User: The target is U6 snRNA-associated Sm-like protein LSm3 from Jimgerdemannia flammicorona.
Target sequence: MSDVVPAPTTAVPAPAPETNAVEEPLDLVRLSLDERIYVKLRGDRELRGKLHAYDGHLNMVLGDVEETITVVDINEETYEEVIRTVKRNSEMLFVRGDGVILVSPPSRA
Starting binder sequence: SVEAFRRFIELLEKDEEGDEVFPFDRRARDSEDRREYLIIILDMLIESHPDDEEFVEELRTLKDKLINGKDIREVIKEAIEVLERRR

Co-folded model of the target and the binder:
Amino acid sequence: MSDVVPAPTTAVPAPAPETNAVEEPLDLVRLSLDERIYVKLRGDRELRGKLHAYDGHLNMVLGDVEETITVVDINEETYEEVIRTVKRNSEMLFVRGDGVILVSPPSRA
Amino acid sequence: SVEAFRRFIELLEKDEEGDEVFPFDRRARDSEDRREYLIIILDMLIESHPDDEEFVEELRTLKDKLINGKDIREVIKEAIEVLERRR
């Protein structure tokens, strides 16, 4: 429960394409072609890599990829939660679009 | 770029041969999953080169072979050859 669930959707029966720029995921991906991109996937996985190709379903081919996976372990003796990250590197990675939560320019950490 | 696609298909070949290269965010379970990925890749190439009719024809021929059940290993090798002929 991270968000206010009963918030009224500002649902407008007719979704209007208002005049202010609407940054859709595909617009961000298109602008990132041949550039580095950040991709958040389902399952506590994050990717940073060079975007070589994409399609309208957000399927993507990334290069020089760093994947960060967040894992929660339990110490069997103390029952304390241990949060750790696992990093993997891939020369190339095909990303299925149906697993993508968020795309953005990469943040500097 | 055509070279990035060729490199990816080379990694797909190694994955099909059993090397632990894992070029997918969602690990391919078998050759049928890899066939699906290759079809998607070929479609991406077709869409990005609409003015190169000969290239598109070659790519569509490969895609048809995959759909019709041709041995994925043979199609992978053919795809790499098609991409190597591109400049």
All structures and effects discussed here are computed by a structural model; they are likely, but nobody has verified them by measurement. Take L11T+E36I+Y37K+I41H first, with one substitution in helix 1 and three in helix 2. Does this variant weaken or strengthen the association of the binder with the target?

Expert: Weakens it, by a large predicted margin, so the starting design remains the best design so far. In that design, the binder's Leu11 rests on the target's Met92, Glu36 forms a salt bridge with Arg96, Tyr37 lies against Phe94 and Arg96, and Ile41 covers Phe94. With all four replaced, the model finds no binding arrangement it trusts, so the new contacts can't be read. Losing greasy side chains and an acid that faces an arginine probably hurts, but the four changes can't be separated.

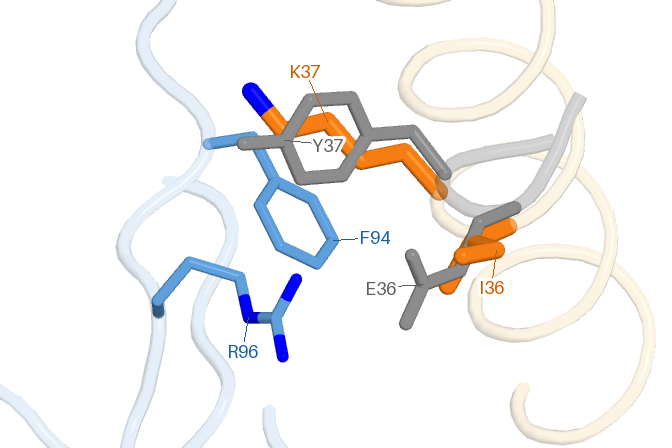
Close-up of Y37K and E36I beside the target's Phe94 and Arg96, with the old side chains in gray, the new ones in orange and the target's residues in blue. These views use one predicted model apiece and draw its polar contacts as dashes; the text goes by what most predictions agree on, which may be fewer bonds.

User: Next is A4V+F24L, one substitution in helix 1 and one in the loop between the helices. Is it likely to make the binder stickier toward the target?

Expert: No, it is predicted to be less sticky, and the starting design stays in place. Val4 keeps Ala4's contact with the target's His52 and adds Met92. Phe24 used to cover the target's Phe94, whereas Leu24 only grazes Arg45. The binder also shifts, and Pro23 and Asp25 lose their backbone hydrogen bonds with Phe94, as does the Asp25 side chain its bond to the backbone of Arg96. Those losses plausibly outweigh the small gain at position 4, though the pair was changed together.

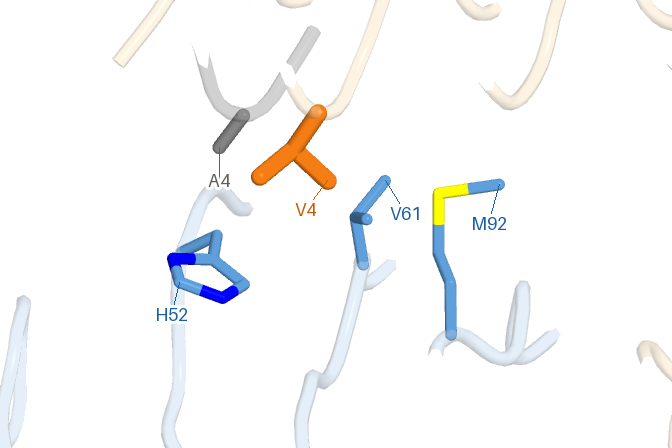
Close-up of A4V with the target's His52, Val61 and Met92.

User: Now a single loop substitution on the starting design, D25P. Does it sacrifice binding strength?

Expert: Yes, predicted strength is sacrificed, and the best design so far is unchanged. Asp25 does a lot in the starting design: its backbone hydrogen-bonds to the target's Arg45 and Phe94, its side chain hydrogen-bonds to the backbone of Arg96, and it also touches Val95. Pro25 manages only a faint contact with Phe94. Proline has no polar side chain and a backbone less able to hydrogen-bond, which probably accounts for the loss.

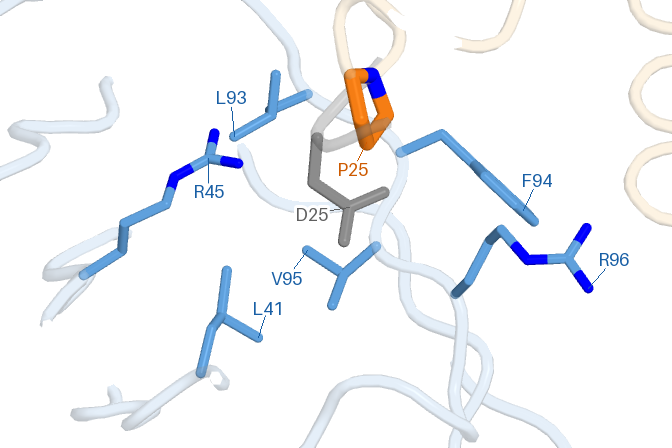
Close-up of D25P with the target's Leu41, Arg45, Leu93, Phe94, Val95 and Arg96.

User: If we swap in D25S+I41F, again on the starting design, does the binder hold onto the target any differently?

Expert: Yes, it is expected to lose some hold, so the starting design is kept. Ser25 makes no lasting contact with the target, in place of all that Asp25 did. In helix 2, Phe41 leaves the target's Phe94, where Ile41 sat, and meets Val61 instead. Pro23 gains a contact with Leu93 but loses its backbone hydrogen bond with Phe94. Serine is small and uncharged, a likely handicap here, but the share owed to I41F is unknown.

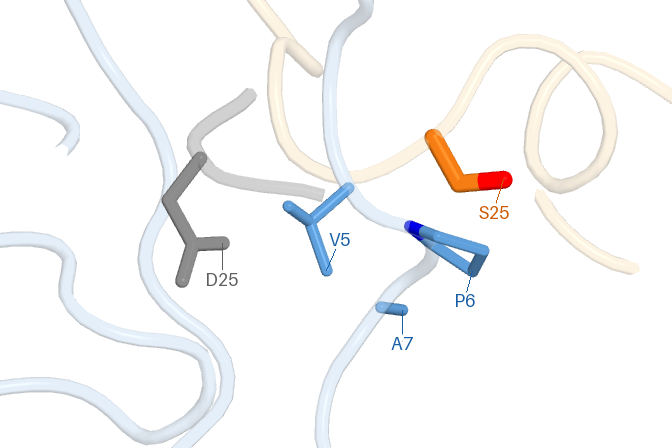
Close-up of D25S with the target's Val5, Pro6 and Ala7.

User: Y37S trades a large aromatic residue in helix 2 for a small polar one. Does this variant weaken or strengthen the association?

Expert: Strengthens it, according to the prediction, and Y37S becomes the best design so far. Tyr37 lay against the target's Phe94 and Arg96; Ser37 still touches Phe94 and now hydrogen-bonds to Arg96. Elsewhere, the binder's Leu11 reaches Glu91 and Asp25 forms a salt bridge with Arg45, although Asp25 gives up its bond to the backbone of Arg96 and Arg26 comes near the like-charged Arg88. A small polar residue seems to suit the spot beside Arg96, and since this is a single substitution, the gain belongs to it.

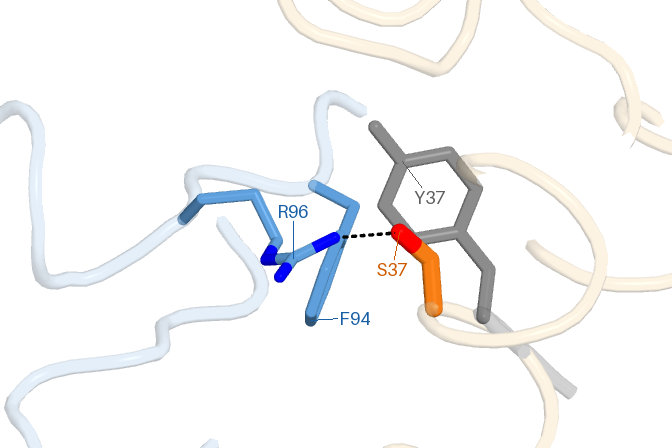
Close-up of Y37S with the target's Phe94 and Arg96.

User: Building on Y37S, consider A28E in the loop. Is it likely to make the binder stickier toward the target?

Expert: No, its stickiness is predicted to be about unchanged, and the Y37S design is carried forward. Ala28 had no lasting contact with the target. Glu28 lies against the target's Arg96 and forms a salt bridge with it, as opposite charges should. At the same time, the salt bridge between the binder's Asp25 and the target's Arg45 disappears, so one charge pair may simply be paying for the other.

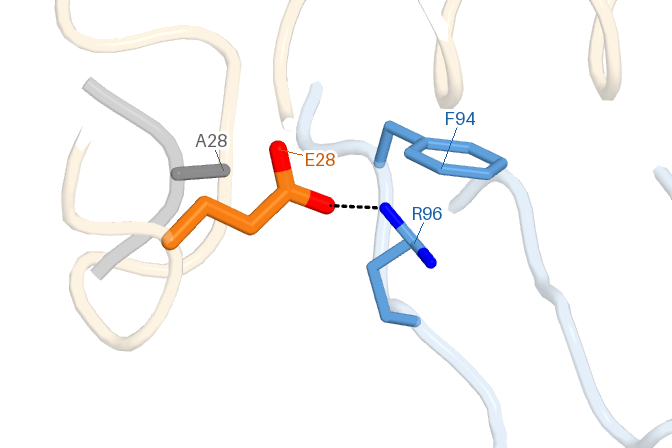
Close-up of A28E with the target's Phe94 and Arg96.

User: D33E+E36V+I40K+M44N changes four positions along helix 2. Does it sacrifice binding strength?

Expert: Yes, a great deal of it by prediction, and the Y37S design stays. Before the change, Asp33 only brushes the target's Arg96, while Glu36 holds Arg96 through a salt bridge. Ile40 covers Asn59, Phe94 and Arg96, and Met44 covers Tyr54, Asp55 and Asn59. Afterward, the model can't place the binder with any confidence. Putting a charged lysine and a polar asparagine where greasy side chains sat is a probable cause, but the set doesn't show which change matters most.

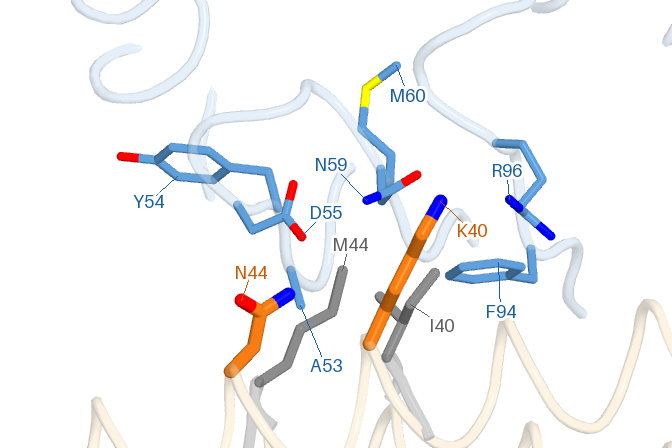
Close-up of M44N and I40K with the target's Ala53, Tyr54, Asp55, Asn59, Met60, Phe94 and Arg96.

User: If we swap A4L+F22I+P23F+R27L into the Y37S design, one substitution in helix 1 and three in the loop, does the binder hold on any differently?

Expert: Yes, it is predicted to lose its hold badly, and the best design so far stands. Ala4 had touched the target's His52, Phe22 had grazed Ser90, Met92 and Leu93, and Pro23 had shared a backbone hydrogen bond with Phe94. Arg27 had sat near Arg45, a like charge, so removing it might have looked harmless. With no trustworthy placement for the variant, the contacts can't say which of the four does the damage.

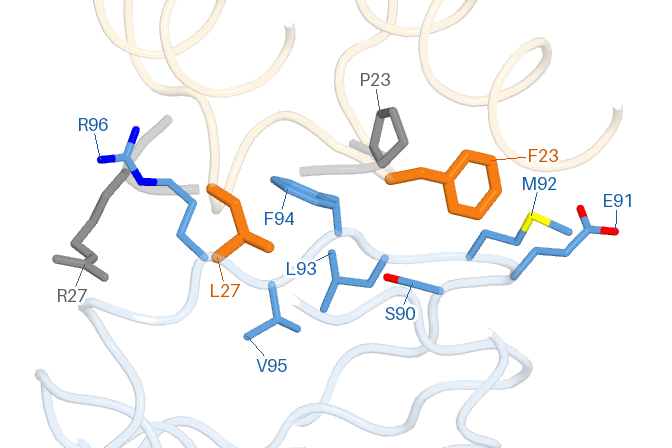
Close-up of P23F and R27L with the target's Ser90, Glu91, Met92, Leu93, Phe94, Val95 and Arg96.

User: Position 25 again, now in the Y37S design: D25F. Does it weaken or strengthen the association?

Expert: Weakens it, the model predicts, so Asp25 is retained. Phe25 does find the target's Phe94 and Arg96, but Asp25's salt bridge with Arg45 and its backbone hydrogen bond with Phe94 are gone. Nearby, Pro23 loses its own backbone bond with Phe94, Phe24 moves from Phe94 to Leu41, and Ile40 drops Arg96. The missing salt bridge is unlikely to be the whole story, because A28E lost it too at no predicted cost; the broken backbone bonds are the likelier reason.

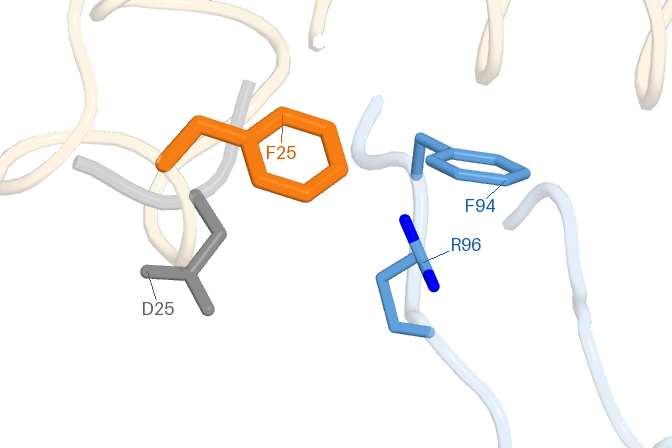
Close-up of D25F with the target's Phe94 and Arg96.

User: F22R puts a positive charge in the loop of the Y37S design. Is it likely to make the binder stickier?

Expert: No, it is likely unchanged by prediction, and the Y37S design remains the reference. Phe22 had only light contact with the target's Ser90, Met92 and Leu93, so there was little to lose. Arg22 sits near Arg88, a like charge. The binder's Asp33 gains a salt bridge with Arg96 while Asp25 loses the one with Arg45, and these effects may roughly cancel.

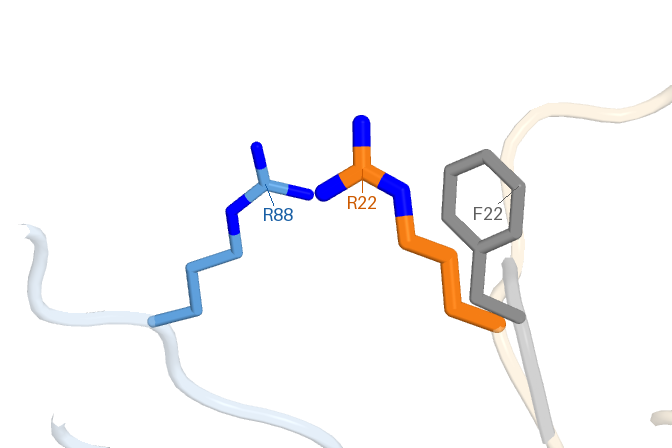
Close-up of F22R with the target's Arg88.

User: F22I+R27W+S37V+I41D makes two substitutions in the loop and two in helix 2 of the same design. Does it sacrifice binding strength?

Expert: Yes, heavily, in the model's estimate, and the best design so far is kept. Phe22's light contacts and Arg27's position near the target's Arg45 were minor features. Ser37 touched Phe94 and hydrogen-bonded to Arg96, and Ile41 covered Phe94. The variant has no reliable modelled placement. Valine can't replace serine's side-chain hydrogen bond, and an acid is a poor partner for Phe94, so the helix 2 changes are plausible culprits, though not proven ones.

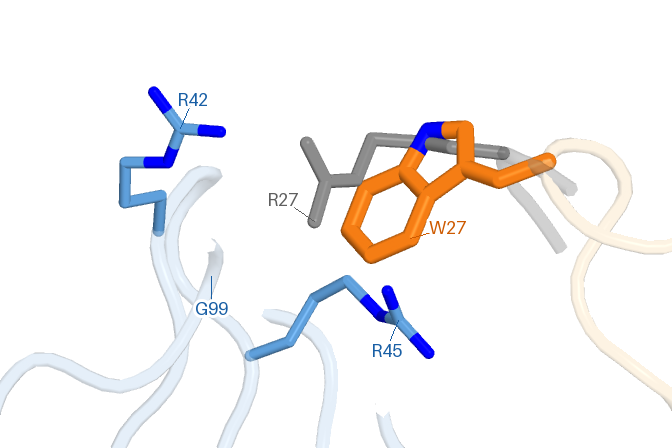
Close-up of R27W with the target's Arg42, Arg45 and Gly99.

User: If we swap in A4P+P23V, with a proline entering helix 1 and another leaving the loop, does the binder hold on any differently?

Expert: Yes, it is predicted to hold on better, and Y37S+A4P+P23V becomes the best design so far. Pro4 keeps Ala4's contact with the target's His52. Val23 keeps Pro23's backbone hydrogen bond with Phe94 and adds contacts with Leu41, Leu93 and Val95, a greasy match that probably helps. The binder shifts: Val21 gains a backbone bond with Phe94 and Phe22 now covers that residue, while Phe24 leaves it and Asp25 loses its salt bridge with Arg45. The two substitutions can't be credited separately.

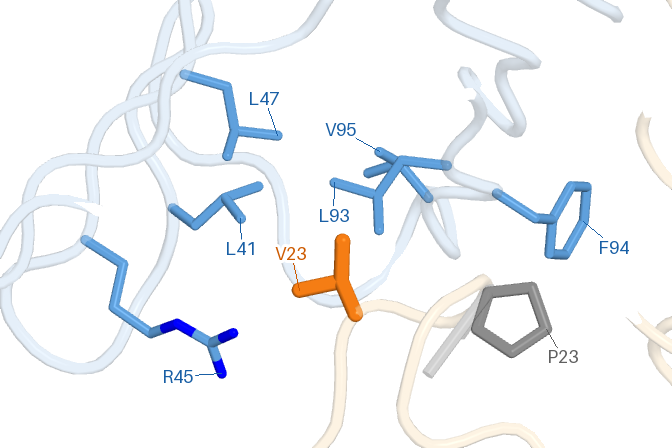
Close-up of P23V with the target's Leu41, Arg45, Leu47, Leu93, Phe94 and Val95.

User: On that new design, F5W+F24Y+I40L+E47R touches both helices and the loop. Does it weaken or strengthen the association?

Expert: Weakens it, with a large predicted drop, so the previous design is kept. The contacts alone don't explain the size of that drop. Trp5 keeps the target's Ala53 and adds Val61, and Arg47 gains a hydrogen bond to the backbone of Tyr54. Tyr24 lies on Arg45, replacing a backbone hydrogen bond there. Leu40 retains Phe94 but loses the Asn59 and Arg96 contacts of Ile40, Arg7 loses Met92, and Val23 loses Leu41. The poorer fit at position 40 may contribute.

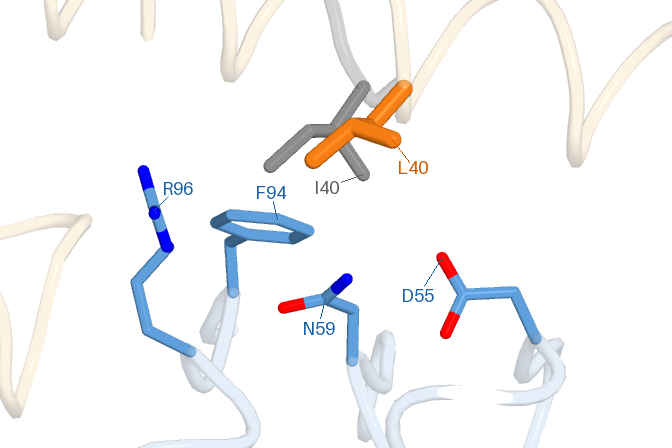
Close-up of I40L with the target's Asp55, Asn59, Phe94 and Arg96.

User: S1G+R7Q+V21L+E36R alters the start of the chain, helix 1, the loop and helix 2. Is it likely to make the binder stickier?

Expert: No, it is likely less sticky, as modelled, and the best design so far is unchanged. Position 1 has no lasting contact either way, and Leu21 keeps Val21's backbone hydrogen bond with the target's Phe94. Gln7 still touches Met92 but loses Arg7's salt bridge with Glu91. Arg36 replaces an acid that paired with Arg96 and sets two positive charges close together. The spoiled charge pairing is the probable reason, though the four came as a set.

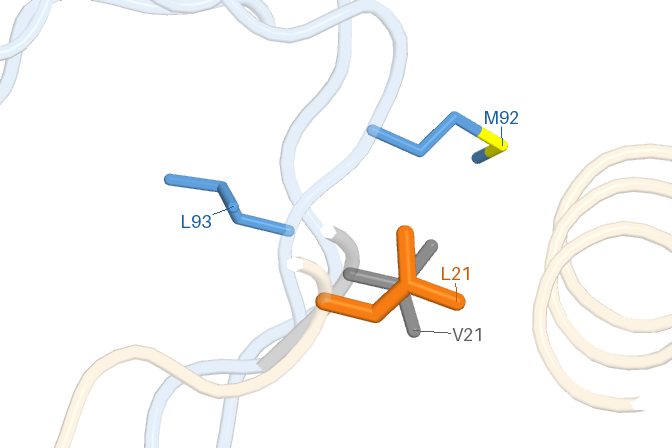
Close-up of V21L with the target's Met92 and Leu93.

User: D25P returns, this time on the design carrying Y37S, A4P and P23V. Does it sacrifice binding strength?

Expert: No, strength is preserved, by prediction, but with no gain the design with Asp25 stays as the reference. The same substitution weakened the starting design, where Asp25 held several bonds. In the shifted arrangement, Asp25 only grazes the target's Arg45, and Pro25 has no lasting contact at all. Presumably there is little left at this position to lose.

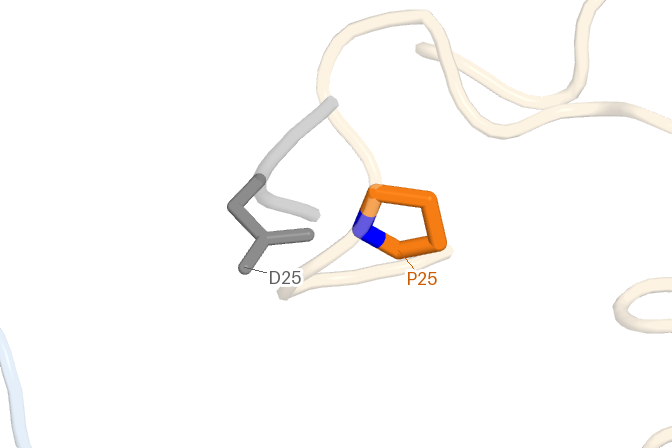
Close-up of D25P, with no target residue near enough to be drawn.

User: If we swap in F5Y+F8L+E16P+D25P, with two substitutions in helix 1 and two in loops, does the binder hold on any differently?

Expert: Yes, it is expected to hold on better, and this variant becomes the best design so far. Tyr5 keeps Phe5's contact with the target's Ala53 and adds Val61. Leu8 keeps Met92, Leu93 and Phe94, and it also reaches Val61. The binder's Met44 gains Ala53. Position 16 touches nothing before or after, and D25P was neutral alone, so the wider greasy contact from helix 1 is the likelier source, though F5Y, F8L and E16P can't be told apart.

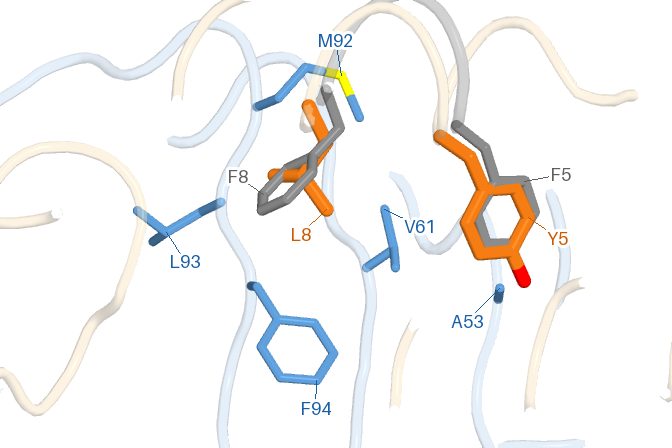
Close-up of F8L and F5Y with the target's Ala53, Val61, Met92, Leu93 and Phe94.

User: Y5F+P25D+R26D+D33E restores two earlier residues and changes two more. Does it weaken or strengthen the association?

Expert: Does neither, by prediction, so the design before it is kept. Phe5 holds the target's Ala53 and Val61 just as Tyr5 did, Asp25 again only grazes Arg45, and Glu33 brushes Arg96 as Asp33 did. The clear change is at position 26, where Arg26's salt bridge with Asp98 is lost. That bond seems to add little, unless another change in the set makes up for it.

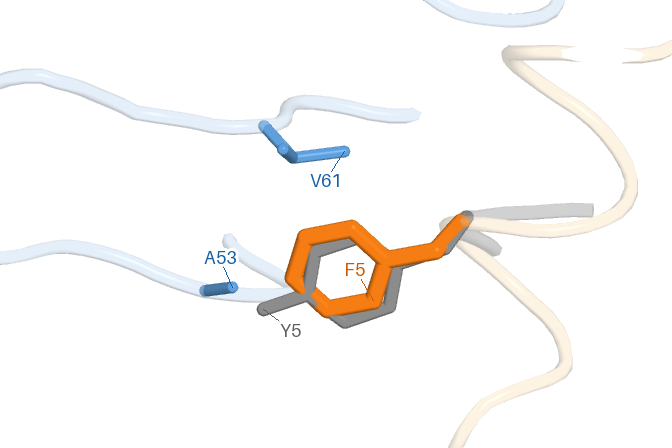
Close-up of Y5F with the target's Ala53 and Val61.

User: Which design is the best overall, and how does it compare with the start?

Expert: The best is the starting design with A4P, F5Y, F8L, E16P, P23V, D25P and Y37S, and it is predicted to bind far better than the start.
Final binder sequence: SVEPYRRLIELLEKDPEGDEVFVFPRRARDSEDRRESLIIILDMLIESHPDDEEFVEELRTLKDKLINGKDIREVIKEAIEVLERRR

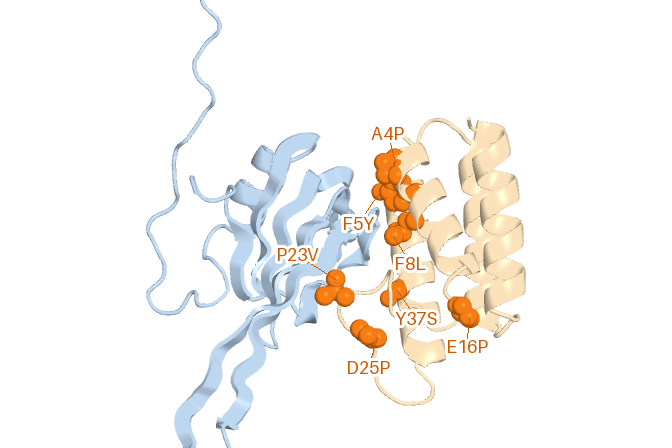
The whole final complex, with the target in pale blue, the binder in pale orange and the side chains that differ from the start as orange spheres.

User: So what does this target want from a binder?

Expert: The predictions favor a greasy core around the target's Phe94, framed by well-placed charges. From helix 1, Tyr or Phe at position 5 and Leu at 8 and 11 cover Ala53, Val61, Met92 and Phe94, while Arg7 pairs with Glu91. From helix 2, Ile40, Ile41 and Met44 cover Phe94 and its neighbors. Every set that altered one of those three was predicted to be weaker, as was every set that removed the acid at 36, which faces Arg96; none of these was tested alone. Ser37 has the firmest support, since its gain came from a single substitution.

In the loop, the backbone hydrogen bonds with Phe94 look worth protecting, and Val23 adds greasy contact beside them. Position 25 depends on its setting: Asp matters in the original arrangement, but Asp and Pro look equivalent after the shift. Charges added at the rim, as in A28E and F22R, bring no predicted gain. What to avoid is a polar or charged residue in the greasy core, a positive charge facing Arg96, and any loop change that breaks the pairing with Phe94.